Designing a minibinder for an N-acetyltransferase

How does a small helical protein hold on to a surface where acids and bases sit side by side? That is the problem at this site on an N-acetyltransferase from Actinomycetota. A charge that attracts one target residue may repel its neighbour, and the nonpolar side chains are scattered over helices, strands and loops.

Here is the target: MTGPAQDAGGWLPEDFEAPARLDLSTGDHLRQIRAADIDIDYPTVMANQPRLWAIFGDVWGWPPADMTREEDLSDLERHAEEMQRNESFNYAVFDAAETTLKGCVYVDPTDRPGAAADVSWWVTEEELGGPLEEALRREVPRWLREQWPLEAPRFIGVDLSWHDWQQLPGETAL

And here is the starting binder, 80 residues long: FTRSQQRDLVKVRRQMLALIEDNPGASAEYLKKVLDEKLEEVKEYFKLKPEGQTQLKKIGEKLFEKFRKRQNELIEEHSQ

Computed backbone of the complex, before any changes:
């Protein structure tokens, strides 16, 4: 099959079905975020806004201090559309009851050479330095290696800083 | 631009480069029109604020320059 030669934008096979869920050793789990998660997502993001802005403000303009619930809902709706099309993935990190959002894991295509995808995550303030971060560092790369057709994903914030990522030559990107 | 906005702009770039690869003799006028239409779709979808619209116009100008350079390279290659 010669599909890759004709797939100008495809980082994943068209028939790939991304995992719906990853159970972590902490008892938390990843699942694809939904627009219906807005009432847990928005308060969680905004409670962590200054620290998240320090991480993502320069690269993504997110989350601005004045982000409204309606703007966050629009983002969640767009993320759901992107996931349905294998364009980009946003996995919420939940406790078992899904009453606490503890972070998000992002799996993105990349124009920057040296990787098949750009992978990153954040956790809430409460989870910093704790077992969830240890589990993500170990179990997300294993999950990607075992269940995704991505040969060499790049882990931003782990393998390299966001600043160094921005310096990579993205000549096919904007 | 947000993560999703950046991704849509990368798609526009890729679609335009594919168009140029398939049609290296396309007029500058035609390429500009197609690029402008694609960027208008991005603007409308995301309801870009005035600052974002200004940035989009600047990105469009930079992209068009790169597309013209790429087109000239392809014409040179075919003339060999």
């Amino acid at each position: 099959m010669t599909g890759p030669a004709q797939d100008a934008g495809g980082w994943l096979p068209e028939d790939f079905e991304a995992p719906a869920r990853l159970d972590l050793s902490t008892g938390d789990h990843l699942r694809q975020i939904r627009a219906a998660d807005i009432d847990i997502d928005y308060p969680t993001v905004m409670a962590n806004q200054p620290r998240l802005w320090a991480i993502f403000g320069d690269v993504w303009g997110w989350p601005p201090a004045d982000m409204t619930r309606e703007e966050d809902l629009s983002d969640l709706e767009r993320h759901a559309e992107e996931m349905q099309r294998n364009e980009s993935f946003n996995y919420a990190v939940f406790d078992a009851a899904e009453t606490t959002l503890k972070g998000c894991v992002y799996v993105d295509p990349t124009d920057r050479p040296g990787a098949a995808a750009d992978v990153s995550w954040w956790v809430t303030e409460e989870e910093l330095g704790g077992p969830l971060e240890e589990a993500l560092r170990r179990e997300v790369p294993r999950w990607l290696r075992e269940q995704w057709p991505l040969e060499a994903p790049r882990f931003i914030g782990v393998d390299l800083s966001w600043h160094d990522w921005q310096q990579l030559p993205g000549e096919t990107a904007l | 631009f947000t993560r999703s906005q950046q991704r849509d702009l990368v798609k526009v770039r890729r679609q335009m480069l594919a168009l140029i690869e398939d049609n290296p003799g396309a007029s500058a006028e035609y390429l500009k029109k197609v690029l402008d239409e694609k960027l208008e779709e991005v603007k409308e979808y995301f309801k870009l604020k005035p600052e974002g619209q200004t940035q989009l116009k600047k990105i469009g100008e930079k992209l068009f320059e790169k597309f013209r350079k790429r087109q000239n390279e392809l014409i040179e290659e075919h003339s060999q």

All the structures and outcomes we will discuss are computed predictions, untested by experiment.

At the start, the binder's first helix offers Arg3, Arg7 and Lys11 to target acids, and Asp8 to target Arg78. Its second helix also meets Arg78, while its third rests against target Leu174. Each candidate makes two swaps in the current lead, the best design so far.

We begin with Arg3 to Gln and Lys11 to Arg. Predicted binding is reduced. Binder Arg3 had lain against target Trp60 and Tyr106 and paired with Asp108, and binder Lys11 with target Glu87. This candidate cannot be placed reliably, but glutamine's lack of charge is a plausible cause.

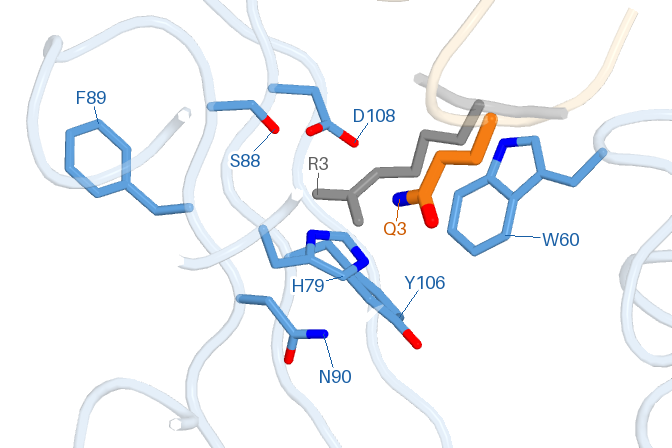
Arg3 to Gln, with the old side chain gray, the new one orange, and target residues, including Trp60, Tyr106 and Asp108, blue. In every panel, a dashed line is a polar contact in that particular model; the text follows the consensus of the predictions, so the two can differ.

Next come Thr2 to Ile and Leu9 to Phe, and the predicted effect is negative. Binder Thr2 had grazed target Trp60, and binder Leu9 had leaned on target Leu174. An aromatic ring may fit poorly there, though no dependable binding geometry emerges to tell us.

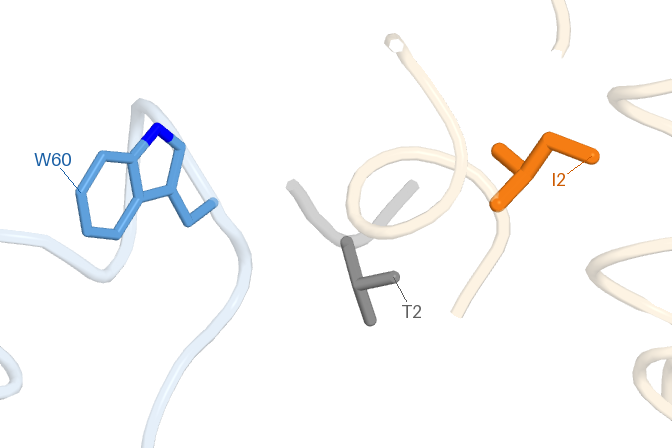
Thr2 to Ile, overlaid on the earlier pose beside target Trp60.

What about Arg3 to Glu with Arg14 to Glu? Predicted binding is sharply reduced, and the binder's position becomes uncertain. Its Arg3 had paired with target Asp108, and its Arg14 had brushed target Asp111, so both swaps probably set acid against acid.

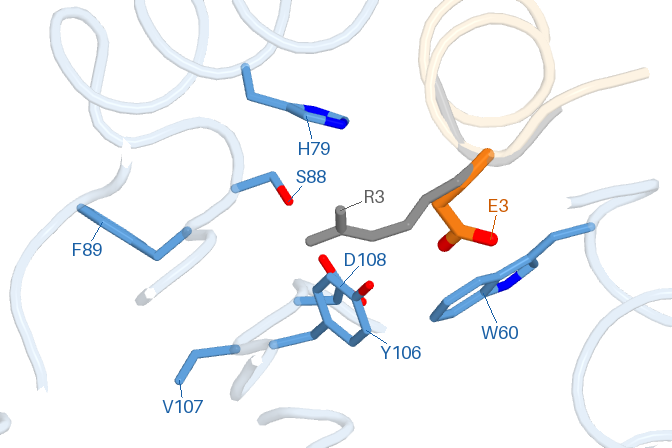
Arg3 to Glu, overlaid on the earlier pose near target Trp60, Tyr106 and Asp108.

With Phe1 to Met and Gln55 to Lys, predicted binding is improved. Residue 1 touches the target only lightly either way, but Lys55, on the third helix, lies against target Leu174, where glutamine had no lasting contact. The binder also shifts, bringing its Leu9 onto target Thr172 and its Val10 onto target Pro109. Lysine's long hydrocarbon stem may help, although we cannot separate the swaps. Both carry forward in the current lead.

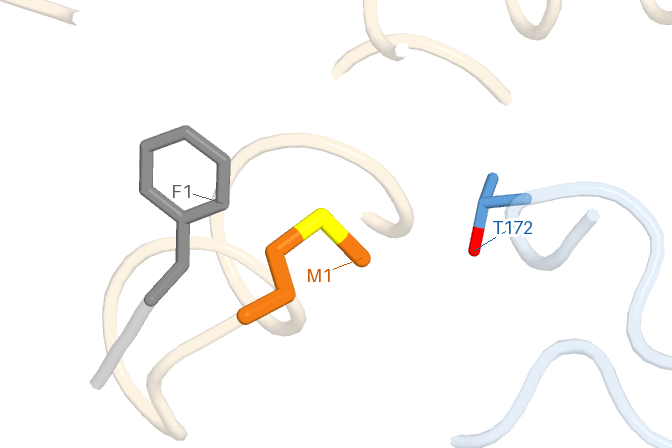
Phe1 to Met, beside target Thr172.

Now take Met1 to Leu and Leu9 to Asn. The predicted effect is strongly negative, with no trustworthy placement. Binder Met1 had only skimmed the surface, whereas Leu9 had sat against target Thr172, so the loss of that nonpolar side chain seems the likelier cause.

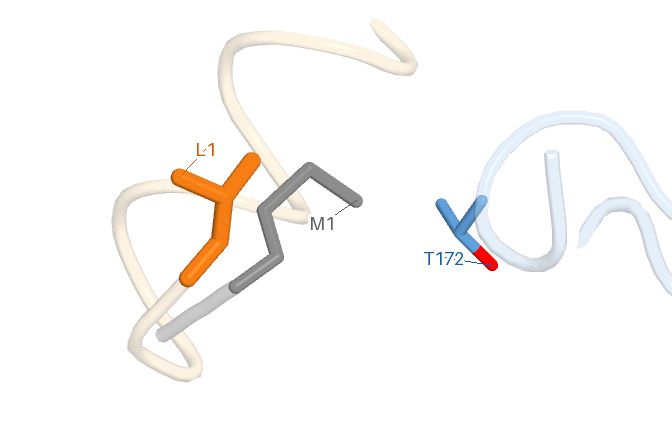
Met1 to Leu, beside target Thr172.

Pairing Thr2 to Ile with Tyr45 to Arg reduces predicted binding. The isoleucine settles against target Trp60, and residue 45 still only grazes target Arg78. Elsewhere, binder Arg3 loses its hydrogen bond to target Ser88, and binder Ser4 comes away from Arg78. Those losses may outweigh the new contact.

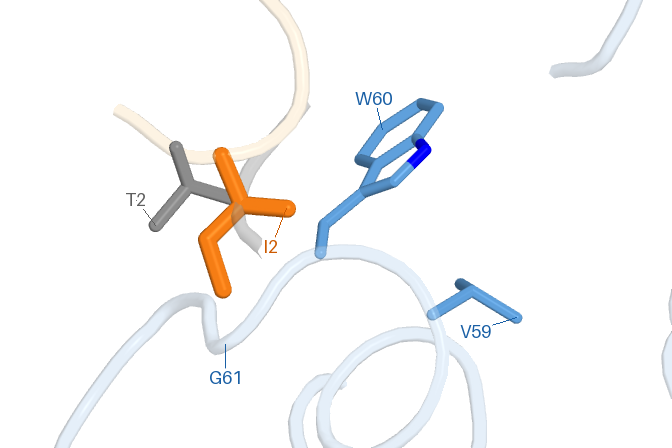
Thr2 to Ile, with target Val59, Trp60 and Gly61.

For Lys11 to Phe and Lys66 to Pro, predicted binding is greatly reduced. We get no reliable complex, but phenylalanine cannot keep binder Lys11's salt bridge to target Glu87. Binder Lys66 had hardly touched the target, yet proline, lacking a backbone amide hydrogen, could disrupt the third helix.

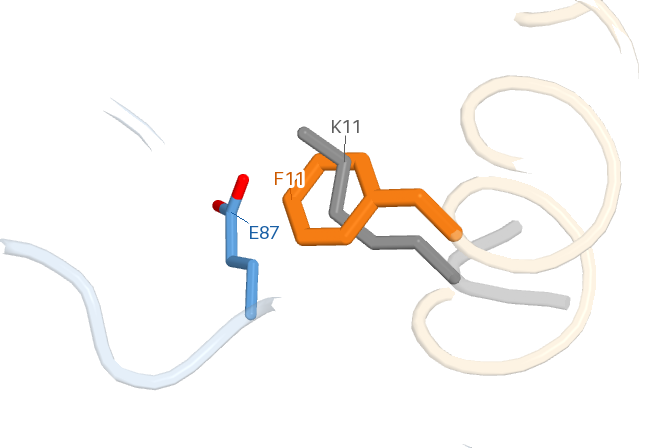
Lys11 to Phe, overlaid on the earlier pose beside target Glu87.

Lys11 to Tyr with Phe46 to His has a strongly negative predicted effect, and again the placement is unresolved. Binder Phe46 had only brushed target Arg78. Both candidates with a ring at position 11 give up the charge facing target Glu87, which suggests that this pairing matters.

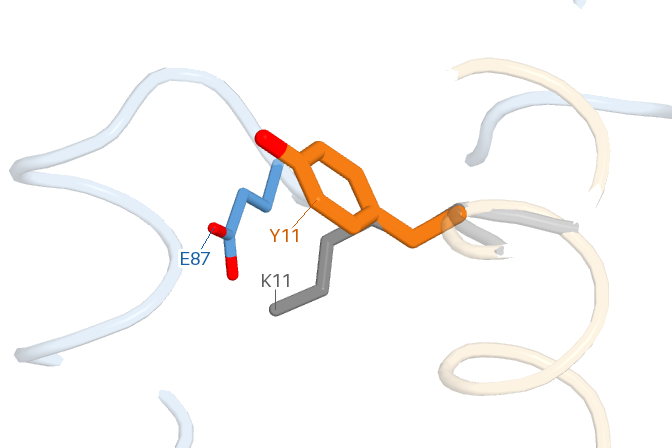
Lys11 to Tyr, overlaid on the earlier pose beside target Glu87.

Consider Arg13 to Lys and Lys62 to Leu. Predicted binding is essentially unchanged. Binder Lys13 preserves the salt bridge to target Glu171. Binder Leu62 gives up hydrogen bonds to the backbone of target Gly170 and Ala173, but gains contact with Leu174. It looks like an even trade, and the current lead stays.

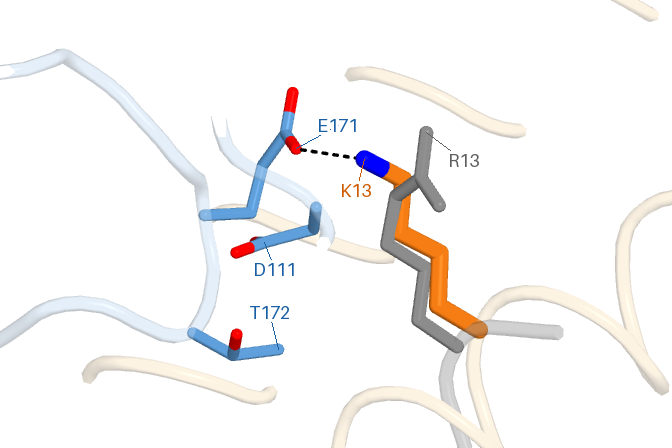
Arg13 to Lys, with target Asp111, Glu171 and Thr172.

When the swaps are Ser4 to Val and Arg13 to Glu, predicted binding is reduced. Binder residue 4 leaves target Arg78, and residue 13 exchanges its salt bridge with target Glu171 for a like charge near Asp111. The binder shifts, and despite some new contacts, its Arg3 loses target Trp60, Ser88 and Phe89. Either swap could drive that movement.

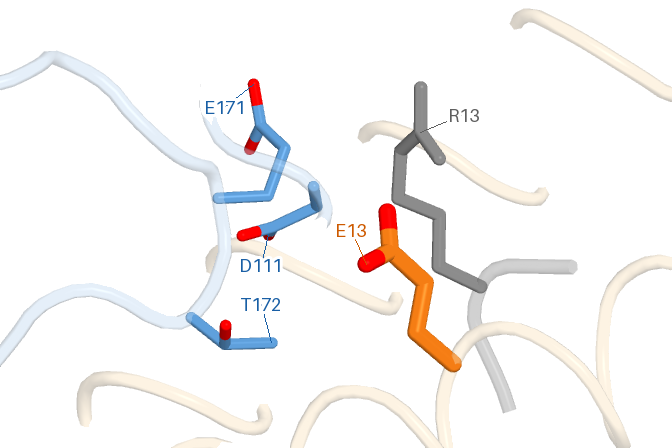
Arg13 to Glu, with target Asp111, Glu171 and Thr172.

We turn to Val10 to Trp and Phe46 to Val, where the predicted effect is negative. The tryptophan keeps valine's contacts, adds target Thr110 and hydrogen bonds to Asp111. However, binder Arg14 lets go of target Trp11 and Thr110, and binder Val46 makes no lasting contact. Perhaps the large ring gains at its neighbour's expense.

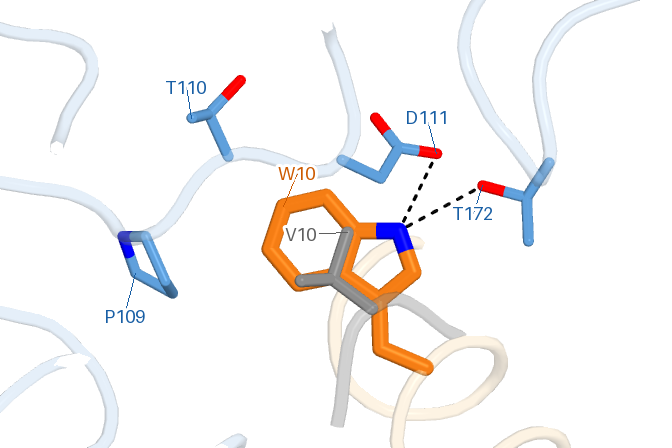
Val10 to Trp, with target Pro109, Thr110, Asp111 and Thr172.

Now Ser4 to Asp and Arg7 to Lys. Predicted binding is greatly improved. Where serine simply rested against target Arg78, binder Asp4 adds a salt bridge and a backbone hydrogen bond to it, plus a hydrogen bond to target His79. These apparently outweigh the nearby target acids Asp75 and Glu82. Binder Lys7 keeps arginine's links to target Glu82 and Ser88, while binder Arg3 trades a hydrogen bond with target Phe89 for one with Asn90. The contacts point toward the aspartate, but neither swap is tested alone. Both join the current lead.

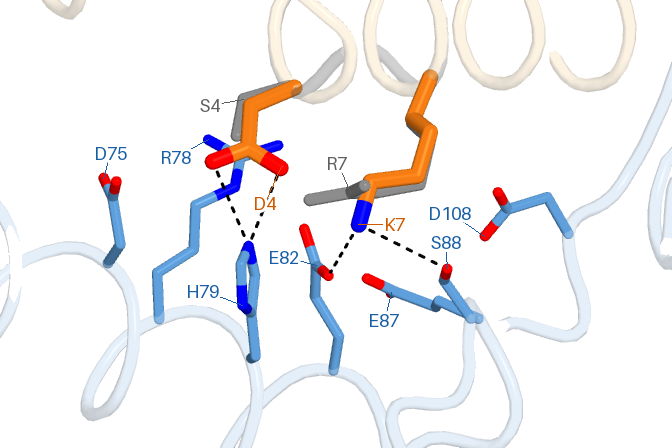
Ser4 to Asp and Arg7 to Lys, with target residues including Arg78, His79, Glu82 and Ser88.

Leu17 to Ile with Lys62 to Arg leaves predicted binding about the same. Binder residue 17 stays clear of the target. Binder Arg62 keeps lysine's hydrogen bonds and adds one to the backbone of target Glu171, to no evident benefit. Neither swap is kept.

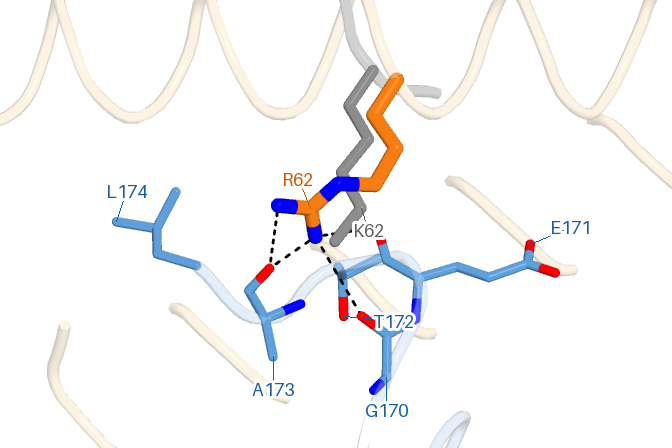
Lys62 to Arg, along the target loop from Gly170 to Leu174.

And Arg3 to Lys with Glu77 to Lys? The predicted effect is large and negative. Binder Lys3 still reaches target Asp108 and Trp60, but loses Tyr106, Ser88 and Asn90, and binder Asp4 and Lys7 lose hydrogen bonds too. Since residue 77 lies off the interface, the likely lesson is that charge alone cannot replace arginine's flat, hydrogen-bonding guanidinium group.

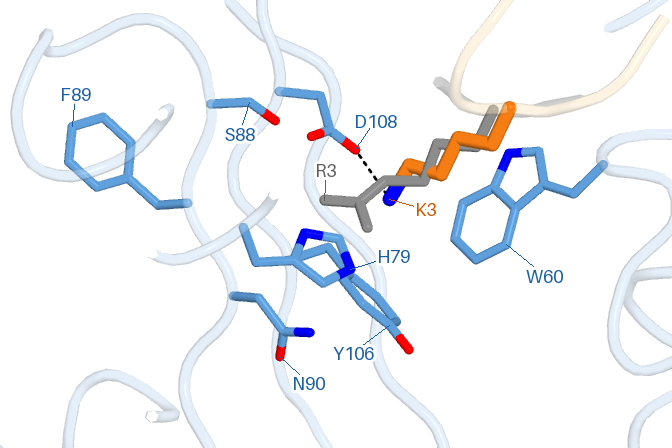
Arg3 to Lys, with target residues including Trp60, Ser88, Asn90, Tyr106 and Asp108.

With Glu21 to Leu and Lys55 to Ser, predicted binding is much reduced, and no convincing arrangement appears. Serine is probably too short to reach target Leu174 as binder Lys55 did. Yet an earlier candidate lost that contact at no overall cost, and binder Glu21 had no steady partner on the target, so the contacts do not fully explain this drop.

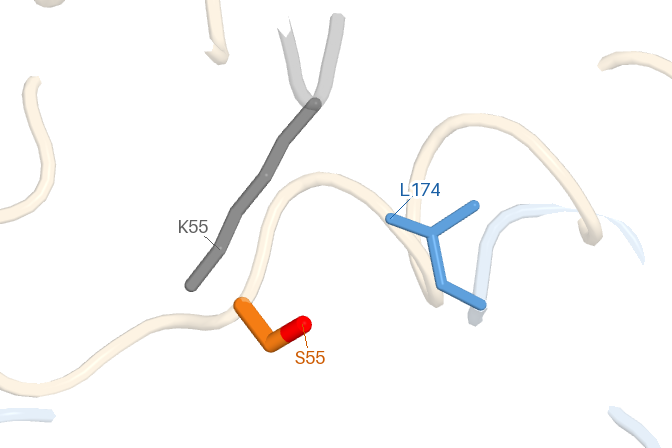
Lys55 to Ser, overlaid on the earlier pose beside target Leu174.

The best design therefore carries Phe1 to Met, Ser4 to Asp, Arg7 to Lys and Gln55 to Lys. Its predicted binding is greatly improved over the start, and its interface is modelled with confidence.

Here is its sequence: MTRDQQKDLVKVRRQMLALIEDNPGASAEYLKKVLDEKLEEVKEYFKLKPEGQTKLKKIGEKLFEKFRKRQNELIEEHSQ

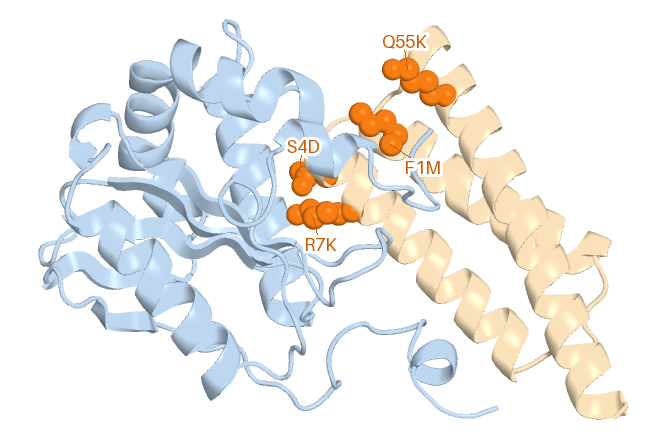
The whole final complex, with the target pale blue, the binder pale orange, and side chains that differ from the start as orange spheres.

So what does this target want? Remembering that the swaps came in pairs, we can say that the predictions favor a first helix with closely matched charges. They favor arginine at binder position 3, among target Trp60, Tyr106 and Asp108, and aspartates at 4 and 8, facing target Arg78. Lysines at 7 and 11 meet target Glu82 and Glu87, and either arginine or lysine at 13 serves target Glu171.

Around those charges, the predictions favor moderate nonpolar side chains, binder Leu9 and Val10, and a third helix that lays Lys55, Ile59 and Leu63 along the target loop from Glu171 to Leu174. Binder position 62 appears tolerant. They argue against replacing binder Arg3, even with lysine, and against acids at 13 or 14, aromatic rings at 9, 10 or 11, asparagine at 9, serine at 55, and proline within the third helix.